# Reading a minibinder's interface with a YopX domain protein

The target is a YopX protein domain-containing protein from Flavobacteriia, and the sequence used may be a single domain of it. The site is built mostly from loops and strands, and the binder is a largely helical chain of 91 residues.

Target sequence: MQEARFRLRNDHHIVGYRRMHGQRAYFSKDGLWWNGDPLHGFWEDAWTGLKDRNNQYLYVQDIVEFEPTEGSGIRLGVLEQRGSDLGIRCMEEDILYPLNAFGFPLFHGRELRWISYLFLQDR

Starting binder: MREKIEREVREVVEERFPDLSPEMREKIVEETTDLFAFIAAADNLGGGEISKIRRRIRKLFSDEGVKEIRKYFGGSRSRRPLRYPIPRRRR

Backbone model:
């Protein structure tokens, strides 16, 4: 069962993270130490279930490097959720690449590299 | 390029899923072909570059991928098909 994990933020600032274990919520300001007081953010970015090549947790609204087809060139993309589907939206072209087909991942986390947060690019 | 992709996908699907109904195999072929035709168009791949797509098709239908595909199609009818946008440019 995939762990329910969320990044808590306001428009341009990360407040912290929330993790669900059973019915209990655990909070962290840095995503590493889960002993903090409850936190509240106006937005919650769901964890995609992936970590990048550097073991960084990848959340919706993260910007990553990815190569859709081997040899096609490294692209920048935004991790996006549309309903129950997850994808990478290429920033150079308005193209959404799916992250899964039939429940099987189309990208391994090691094929991705976290670059930045989309919500900080709009400041 | 779509026709080349469809041939590659159909070959693998017939190899890995001989036990599934023809209707189910055709559904897998259609959805998989749509996915990889979209990727090829998005990446501006021509017919001479089919090998780049073939490897990804084979990875999707690896032992691990086949297990996930069987769960997907063998489970509840409430599952949703994958959705992907039409590429902005055509080849």
């Amino acid at each position: 069962m995939q762990e329910a994990r969320f990044r808590l933020r306001n428009d341009h600032h990360i407040v912290g993270y929330r993790r669900m274990h059973g019915q209990r919520a655990y909070f962290s300001k840095d995503g590493l130490w889960w002993n903090g007081d409850p936190l509240h953010g106006f937005w919650e970015d769901a964890w995609t279930g992936l970590k990048d090549r550097n073991n960084q947790y990848l959340y919706v609204q993260d910007i990553v490097e990815f190569e859709p087809t081997e040899g096609s060139g490294i692209r920048l993309g935004v991790l996006e959720q549309r309903g129950s589907d997850l994808g990478i939206r290429c920033m150079e072209e308005d193209i959404l690449y799916p992250l899964n087909a039939f429940g099987f991942p189309l990208f391994h986390g090691r094929e991705l590299r976290w670059i930045s947060y989309l919500f900080l690019q709009d400041r | 390029m779509r026709e080349k992709i469809e041939r590659e996908v159909r070959e693998v699907v017939e190899e890995r899923f001989p036990d599934l109904s023809p209707e189910m195999r055709e559904k897998i072929v259609e959805e998989t072909t749509d996915l990889f035709a979209f990727i090829a168009a998005a990446d501006n791949l021509g017919g001479g570059e089919i090998s780049k797509i073939r490897r990804r098709i084979r990875k999707l239908f690896s032992d691990e991928g086949v297990k996930e595909i069987r769960k997907y199609f063998g489970g509840s009818r409430s599952r949703r098909p994958l959705r992907y946008p039409i590429p902005r440019r055509r080849r």

On the target, the site includes a largely polar loop from E67 to S72, a strand from I95 to P98, and a phenylalanine-rich loop from A101 to H108. Every structure and binding effect here is inferred by computation, not observed.

Edits are always in the binder. Each mutant is made from, and compared with, the best design so far, called the incumbent.

## 1. L60P and L82Y

The binder's L60, in helix 3, rests against the target's F104, while its loop residue L82 grazes the target's F102. Suppose we introduce L60P and L82Y. What happens to binding?

Predicted binding decreases, and the mutant has no reliable docked position. Proline removes a backbone hydrogen-bond donor and may distort the helix, though L82Y could also contribute. The starting design stays.

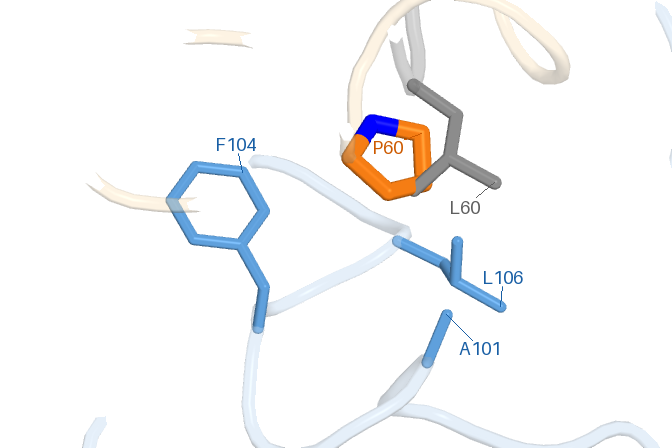
L60P near the target's A101, F104 and L106, with the old side chain gray, the new one orange and target residues blue, as in all the close-ups. These views use one predicted model apiece and draw its polar contacts as dashes; some don't hold up in repeat predictions, and the text doesn't count them.

## 2. K52A and R80H

K52, in the binder's helix 3, leans on the target's T69, and the binder's loop residue R80 just reaches the target's S84. Are K52A and R80H likely to hurt the interaction?

Yes, they are predicted to hurt it, leaving the binding geometry uncertain. Both remove positive charge, but the modest original contacts do not explain the loss. Neither edit is kept.

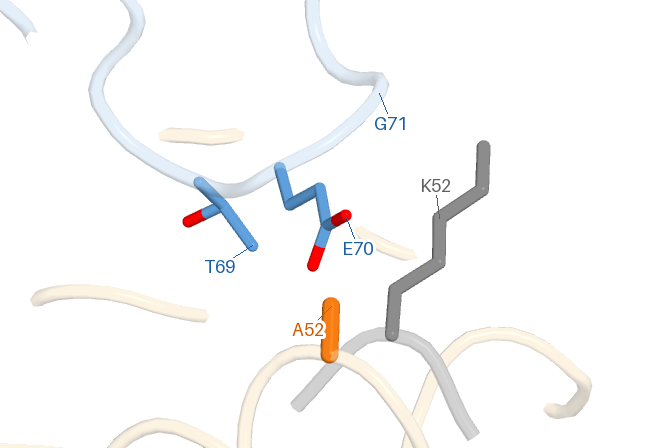
K52A beside the target's T69, E70 and G71.

## 3. A42L

The binder's A42, in helix 2, sits against the target's I95 and Y97. Might the A42L mutant be expected to bind more poorly?

Yes, far poorer binding is expected, and no trustworthy complex emerges. Alanine probably lets the helix lie close to the target's strand, where leucine has no room. A42 remains.

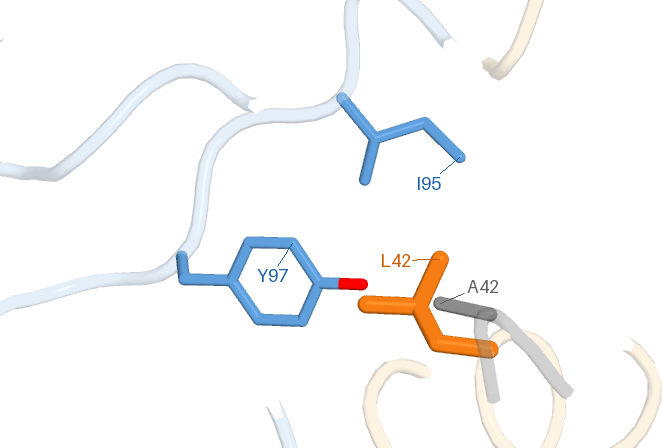
A42L with the target's I95 and Y97.

## 4. N44G

N44 lies in a binder loop and makes no lasting contact with the target. If we swap in N44G, does the binder hold on any differently?

Not really; the predicted hold is about the same. Glycine makes no steady contact either, although the binder's R56 loses its hydrogen bond to the backbone of the target's L106. This side chain seems to matter little, and the incumbent stays.

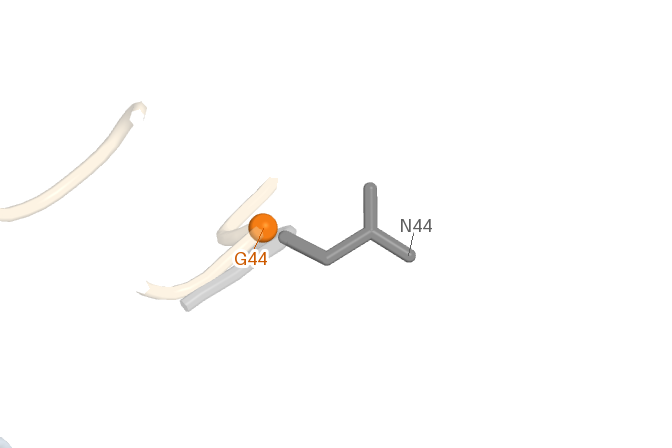
N44G, with no target residue near enough to be drawn.

## 5. E64I and I69P

In the binder's helix 4, E64 brushes the target's F104 and I69 lies against the target's F102. What happens to binding with E64I and I69P?

Predicted binding falls sharply, with no dependable placement on the target. A proline could disrupt the helix that faces these rings, but its effect cannot be separated from that of E64I. Both are dropped.

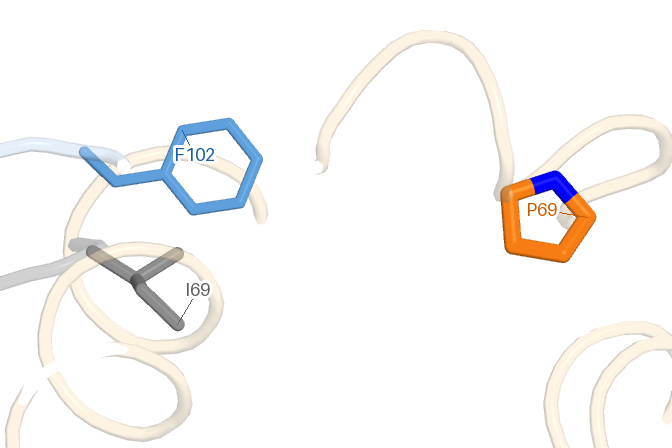
I69P and the target's F102, with the mutant overlaid on the incumbent's pose.

## 6. R55E

The binder's R55, in helix 3, forms a salt bridge with the target's E70. Is the charge reversal R55E likely to hurt the interaction?

No, the predicted interaction stays about the same. The bridge disappears, but the binder's K52 trades its contact with the target's T69 for a backbone hydrogen bond with the target's E70. The binder's I39 also reaches the target's Y97, and its D43 hydrogen-bonds to the target's S72. These gains may offset the loss, or the bridge may be worth little. R55 stays.

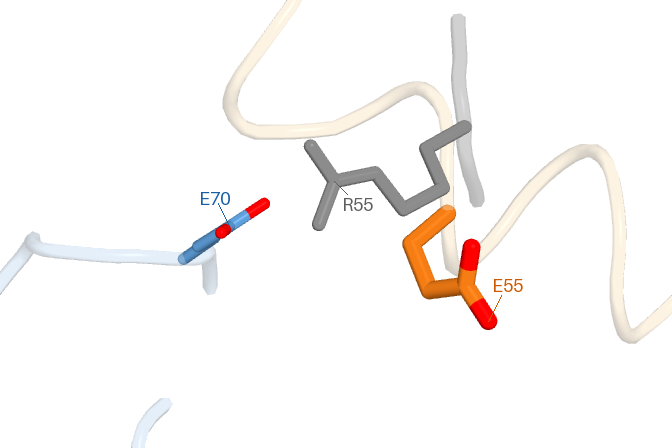
R55E and the target's E70.

## 7. D43V and R56Y

The binder's D43, in helix 2, touches the target's P68 and S72, hydrogen-bonds to its T69 and Y97, and pairs with its R75. The binder's R56, in helix 3, hydrogen-bonds to the target backbone at P68 and L106. Might a mutant with D43V and R56Y bind more poorly?

Yes, poorer binding is expected, and its position on the target is unresolved. Valine cannot make aspartate's polar bonds, and tyrosine is unlikely to reproduce arginine's. Either could be responsible, and neither is kept.

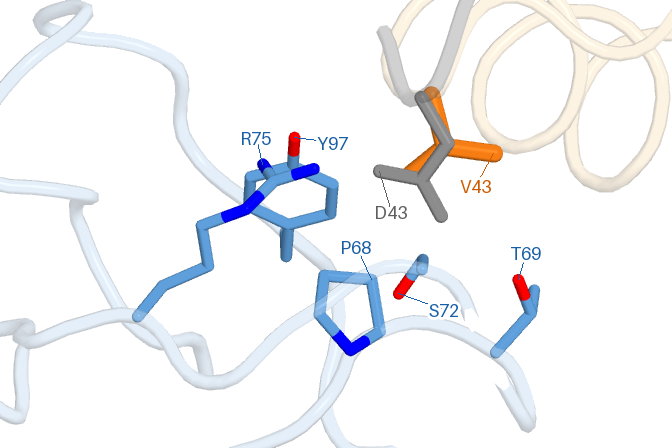
D43V among the target's P68, T69, S72, R75 and Y97.

## 8. I28V and G65Y

The binder's I28, in helix 2, has no steady target contact, and its G65, in helix 4, lightly touches the target's F104. With I28V and G65Y swapped in, does it hold on any differently?

Yes, it is predicted to lose much of its hold, with no convincing bound arrangement. Tyrosine may crowd a close approach that glycine allows, while the shorter valine could loosen the binder's own packing. The incumbent stands.

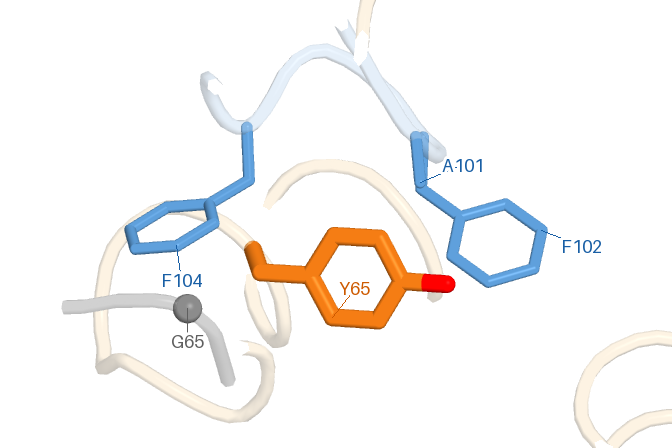
G65Y near the target's A101, F102 and F104, with the mutant overlaid on the incumbent's pose.

## 9. R56L and G65A

Again the binder's R56 bonds to the target backbone at P68 and L106, and its G65 skims the target's F104. Suppose we introduce R56L and G65A. What happens?

Predicted binding drops steeply, and the docking is unreliable. Leucine's side chain cannot donate hydrogen bonds, and even a methyl group may be too much at binder position 65. Neither position is ever edited alone, so both explanations are tentative. The edits are discarded.

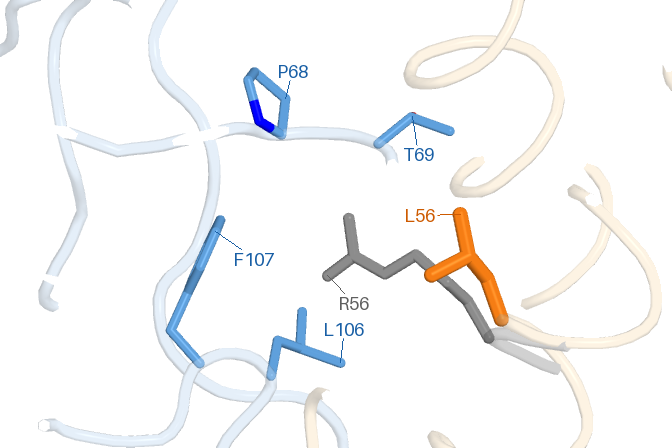
R56L near the target's P68, T69, L106 and F107, with the mutant overlaid on the incumbent's pose.

## 10. E68A

The binder's E68, in helix 4, lies against the target's F104. Is E68A likely to hurt the interaction?

No, it is predicted to help. Alanine keeps the contact with that ring. The binder's F38 and I39 now meet the target's P98 and its D43 hydrogen-bonds to the target's S72, while its K52 leaves the target's T69. A small, helix-friendly, nonpolar residue plausibly suits phenylalanine better than a carboxylate does. E68A joins the incumbent.

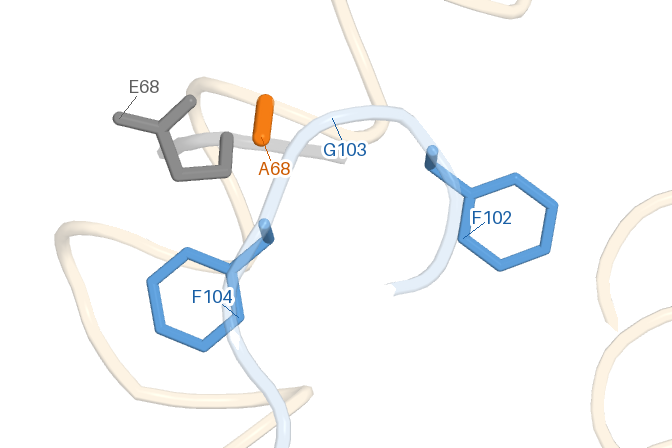
E68A with the target's F102, G103 and F104.

## 11. L60A

In the new incumbent, the binder's L60 nestles among the target's F102, F104 and L106. Might the L60A mutant be expected to bind more poorly?

Yes, much poorer binding is expected. Of those target residues, alanine reaches only F104. Some contacts appear elsewhere, such as the binder's T32 with the target's F102, but its L35 and I39 leave the target's P98. Leucine probably fills a hydrophobic hollow that alanine leaves partly empty. L60 is retained.

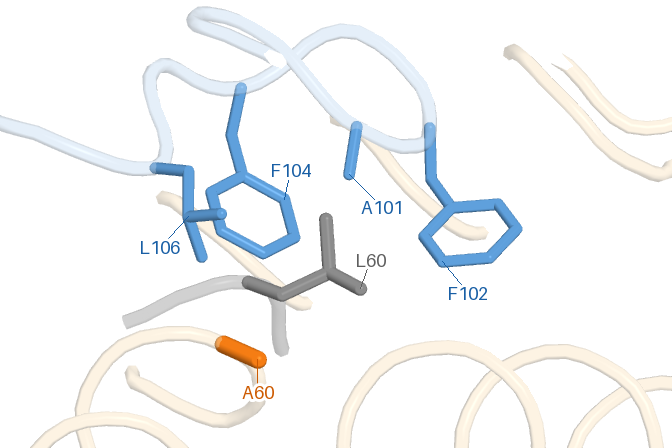
L60A among the target's A101, F102, F104 and L106.

## 12. A42W and F73Y

The binder's A42 contacts the target's I95 and Y97, and its F73, in helix 4, contacts the target's F102. If we swap in A42W and F73Y, does the hold change?

Yes, the predicted hold is far weaker, and no credible pose is found. Crowding by tryptophan would fit the result for A42L, though the added hydroxyl of F73Y may also cost something. Neither is kept.

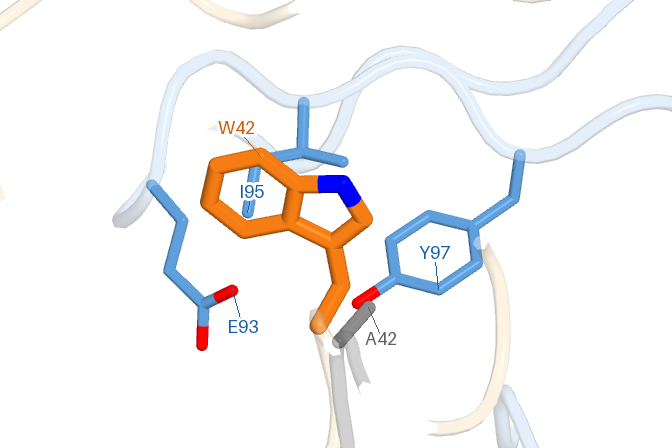
A42W beside the target's E93, I95 and Y97.

## 13. K59R and P87V

The binder's K59, in helix 3, lies along the target's F104 and L106, and its loop residue P87 grazes the target's I95. What happens to binding when we introduce K59R and P87V?

Predicted binding increases. Arginine keeps the target's F104 and reaches its H108 instead of L106, while valine makes no steady contact. Some packing is lost elsewhere, including the binder's F38 against the target's I95. Arginine's broad, flat tip may suit the nearby rings, but P87V could act indirectly. Both edits are carried forward.

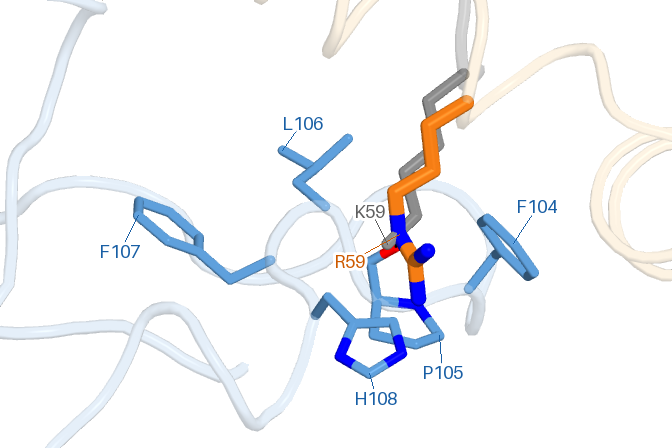
K59R alongside the target's F104, P105, L106, F107 and H108.

## 14. L60H and S62N

The binder's L60 now touches the target's A101, F102 and F104, and its loop residue S62 brushes the target's F104. Are L60H and S62N likely to hurt?

Yes, the predicted interaction suffers. Both new residues keep their predecessors' neighbors, but the binder's L35, F38 and I39 all leave the target's P98. Polar histidine is probably a poorer match for this oily patch, although S62N may share the cost. The incumbent is unchanged.

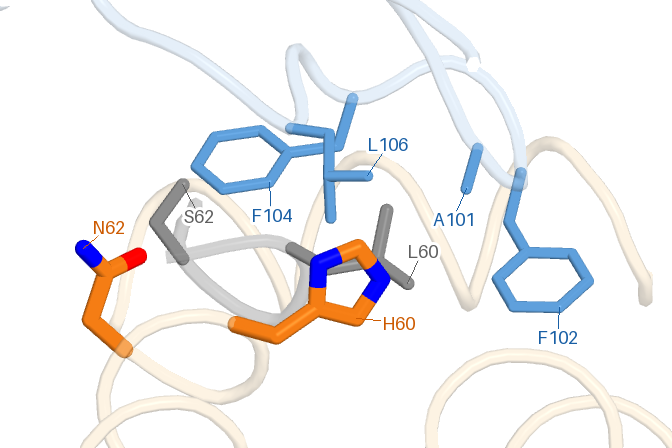
L60H and S62N near the target's A101, F102, F104 and L106.

## 15. A42P and R79M

Here the binder's A42 rests on the target's Y97, and its loop residue R79 has no steady target contact. Might a mutant with A42P and R79M bind more poorly?

Yes, far poorer binding is expected. Proline touches the target's I95 instead, and methionine makes no lasting contact. The binder's F38 leaves the target's P98, and its D43 loses packing with the target's T69 and a hydrogen bond to S72. Proline may distort this part of helix 2, though its effect is not isolated. Both edits are dropped.

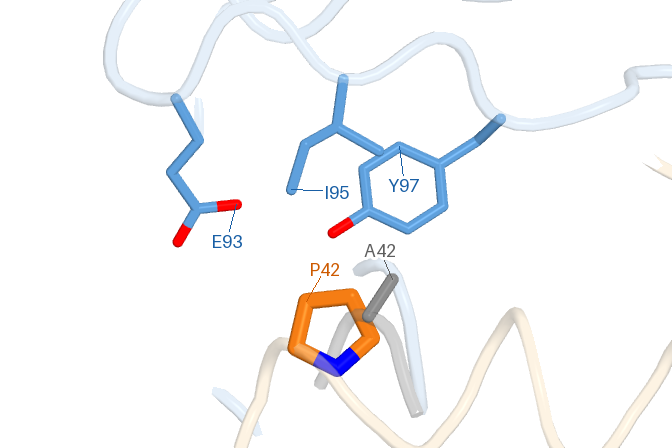
A42P next to the target's E93, I95 and Y97.

## 16. T32V and D43A

In the binder's helix 2, T32 just touches the target's F102, while D43 hydrogen-bonds to the target's T69, S72 and Y97 and forms a salt bridge with its R75. With T32V and D43A swapped in, does the binder hold on any differently?

Yes, it is predicted to hold on better. Valine settles against the target's F102, and alanine against its P68. The binder's R59 gains a hydrogen bond to the target's H108, and its L35 shifts from the target's P98 to L106.

Valine replaces threonine's hydroxyl with a methyl, which should suit an aromatic neighbor. Aspartate's bonds may scarcely have repaid the cost of shedding its water. Neither edit can claim the gain alone, and both enter the incumbent.

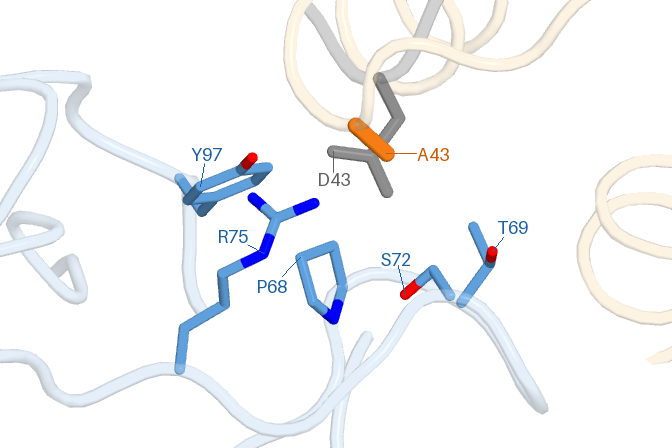
D43A among the target's P68, T69, S72, R75 and Y97.

## 17. K52H and Y72F

The binder's K52 now touches the target's G71, and its Y72, in helix 4, lies against the target's F102. Suppose we introduce K52H and Y72F. What happens to binding?

Predicted binding decreases. Histidine contacts the target's E70 and hydrogen-bonds to its backbone, and phenylalanine keeps the target's F102. However, the binder's A43 leaves the target's P68, and its R59 leaves the target's F104. The new bond may come at the expense of the wider fit, but which edit is responsible is unclear. Neither is kept.

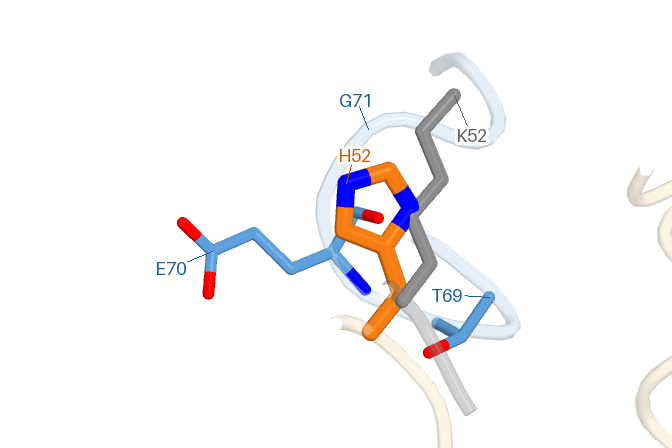
K52H beside the target's T69, E70 and G71.

## 18. A43L

The binder's A43, in helix 2, rests on the target's P68. Is A43L likely to hurt the interaction?

Yes, it is predicted to hurt. Leucine touches more of the target, spanning P68, T69, S72 and Y97. Yet the binder's A42 loses its backbone hydrogen bond to the target's Y97, and the binder's K52 and R59 leave the target's G71 and F104, respectively. The larger side chain probably props the surfaces apart. A43 stays.

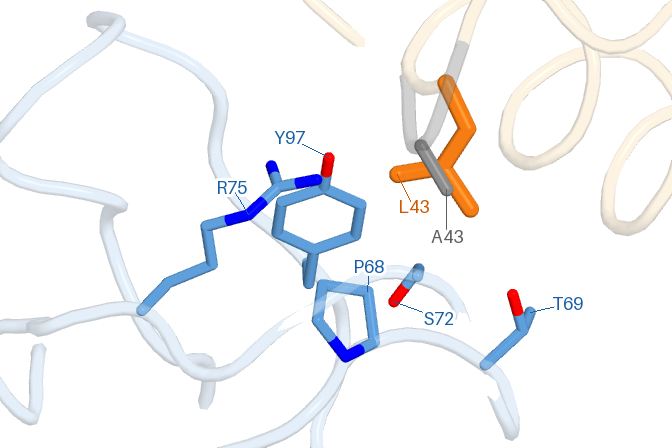
A43L among the target's P68, T69, S72, R75 and Y97.

## 19. I69M

The binder's I69, in helix 4, now only grazes the target's F102. Might the I69M mutant be expected to bind more poorly?

No; predicted binding is similar. Methionine packs more fully against that ring, while the binder's R59 loses its hydrogen bond to the target's H108. The position seems to accept either hydrophobic, helix-compatible side chain. The incumbent stays.

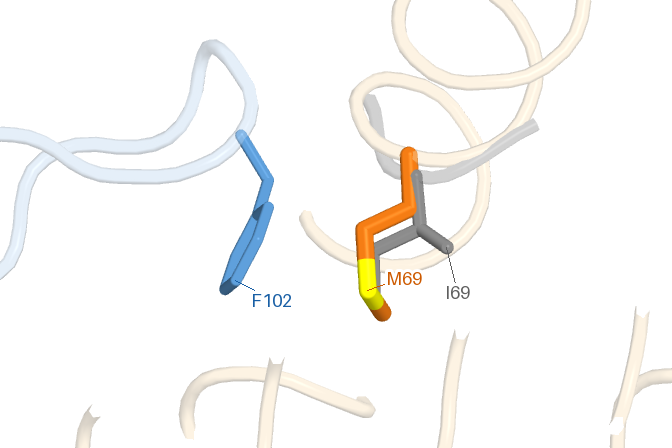
I69M with the target's F102.

## What this target wants from a binder

The best design is the mutant from trial 16, carrying T32V, D43A, K59R, E68A and P87V. It is predicted to bind far better than the starting design, with a confidently modelled interface.

Final binder: MREKIEREVREVVEERFPDLSPEMREKIVEEVTDLFAFIAAAANLGGGEISKIRRRIRRLFSDEGVKAIRKYFGGSRSRRPLRYPIVRRRR

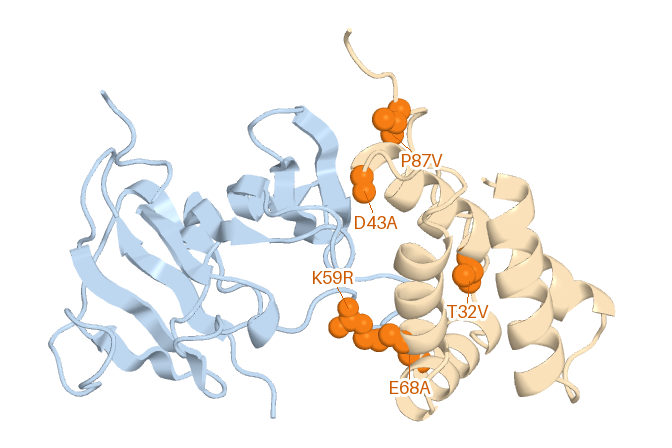
The whole final complex, with the target pale blue, the binder pale orange and side chains that differ from the start as orange spheres.

The predictions favor a hydrophobic cradle for the target's F102 and F104. The binder's L60 touches both and appears to need a substantial nonpolar side chain. Its V32, Y72 and F73 meet the target's F102, and alanine is preferred to glutamate at binder position 68, against the target's F104. The binder's L35 and F38 extend this surface over the target's L106, I95 and P98.

Where helix 2 meets the target's I95, Y97 and P68, the predictions favor small residues. Alanine outperforms leucine at both binder positions 42 and 43. Glycine is also the cautious choice at binder position 65, although the evidence comes only from paired edits.

On helix 3, the best model uses arginine at binder position 56 to hydrogen-bond to the target backbone, and at 59 to reach the target's H108. Both form salt bridges with the target's E111, though neither is tested alone. The bridge from the binder's R55 to the target's E70 appears dispensable.

The predictions argue against proline in the contacting helices, added bulk at close approaches, and a small or polar replacement for the binder's L60. They also caution against judging an edit by its own contacts, since a residue can touch more of the target while the binder as a whole fits less well.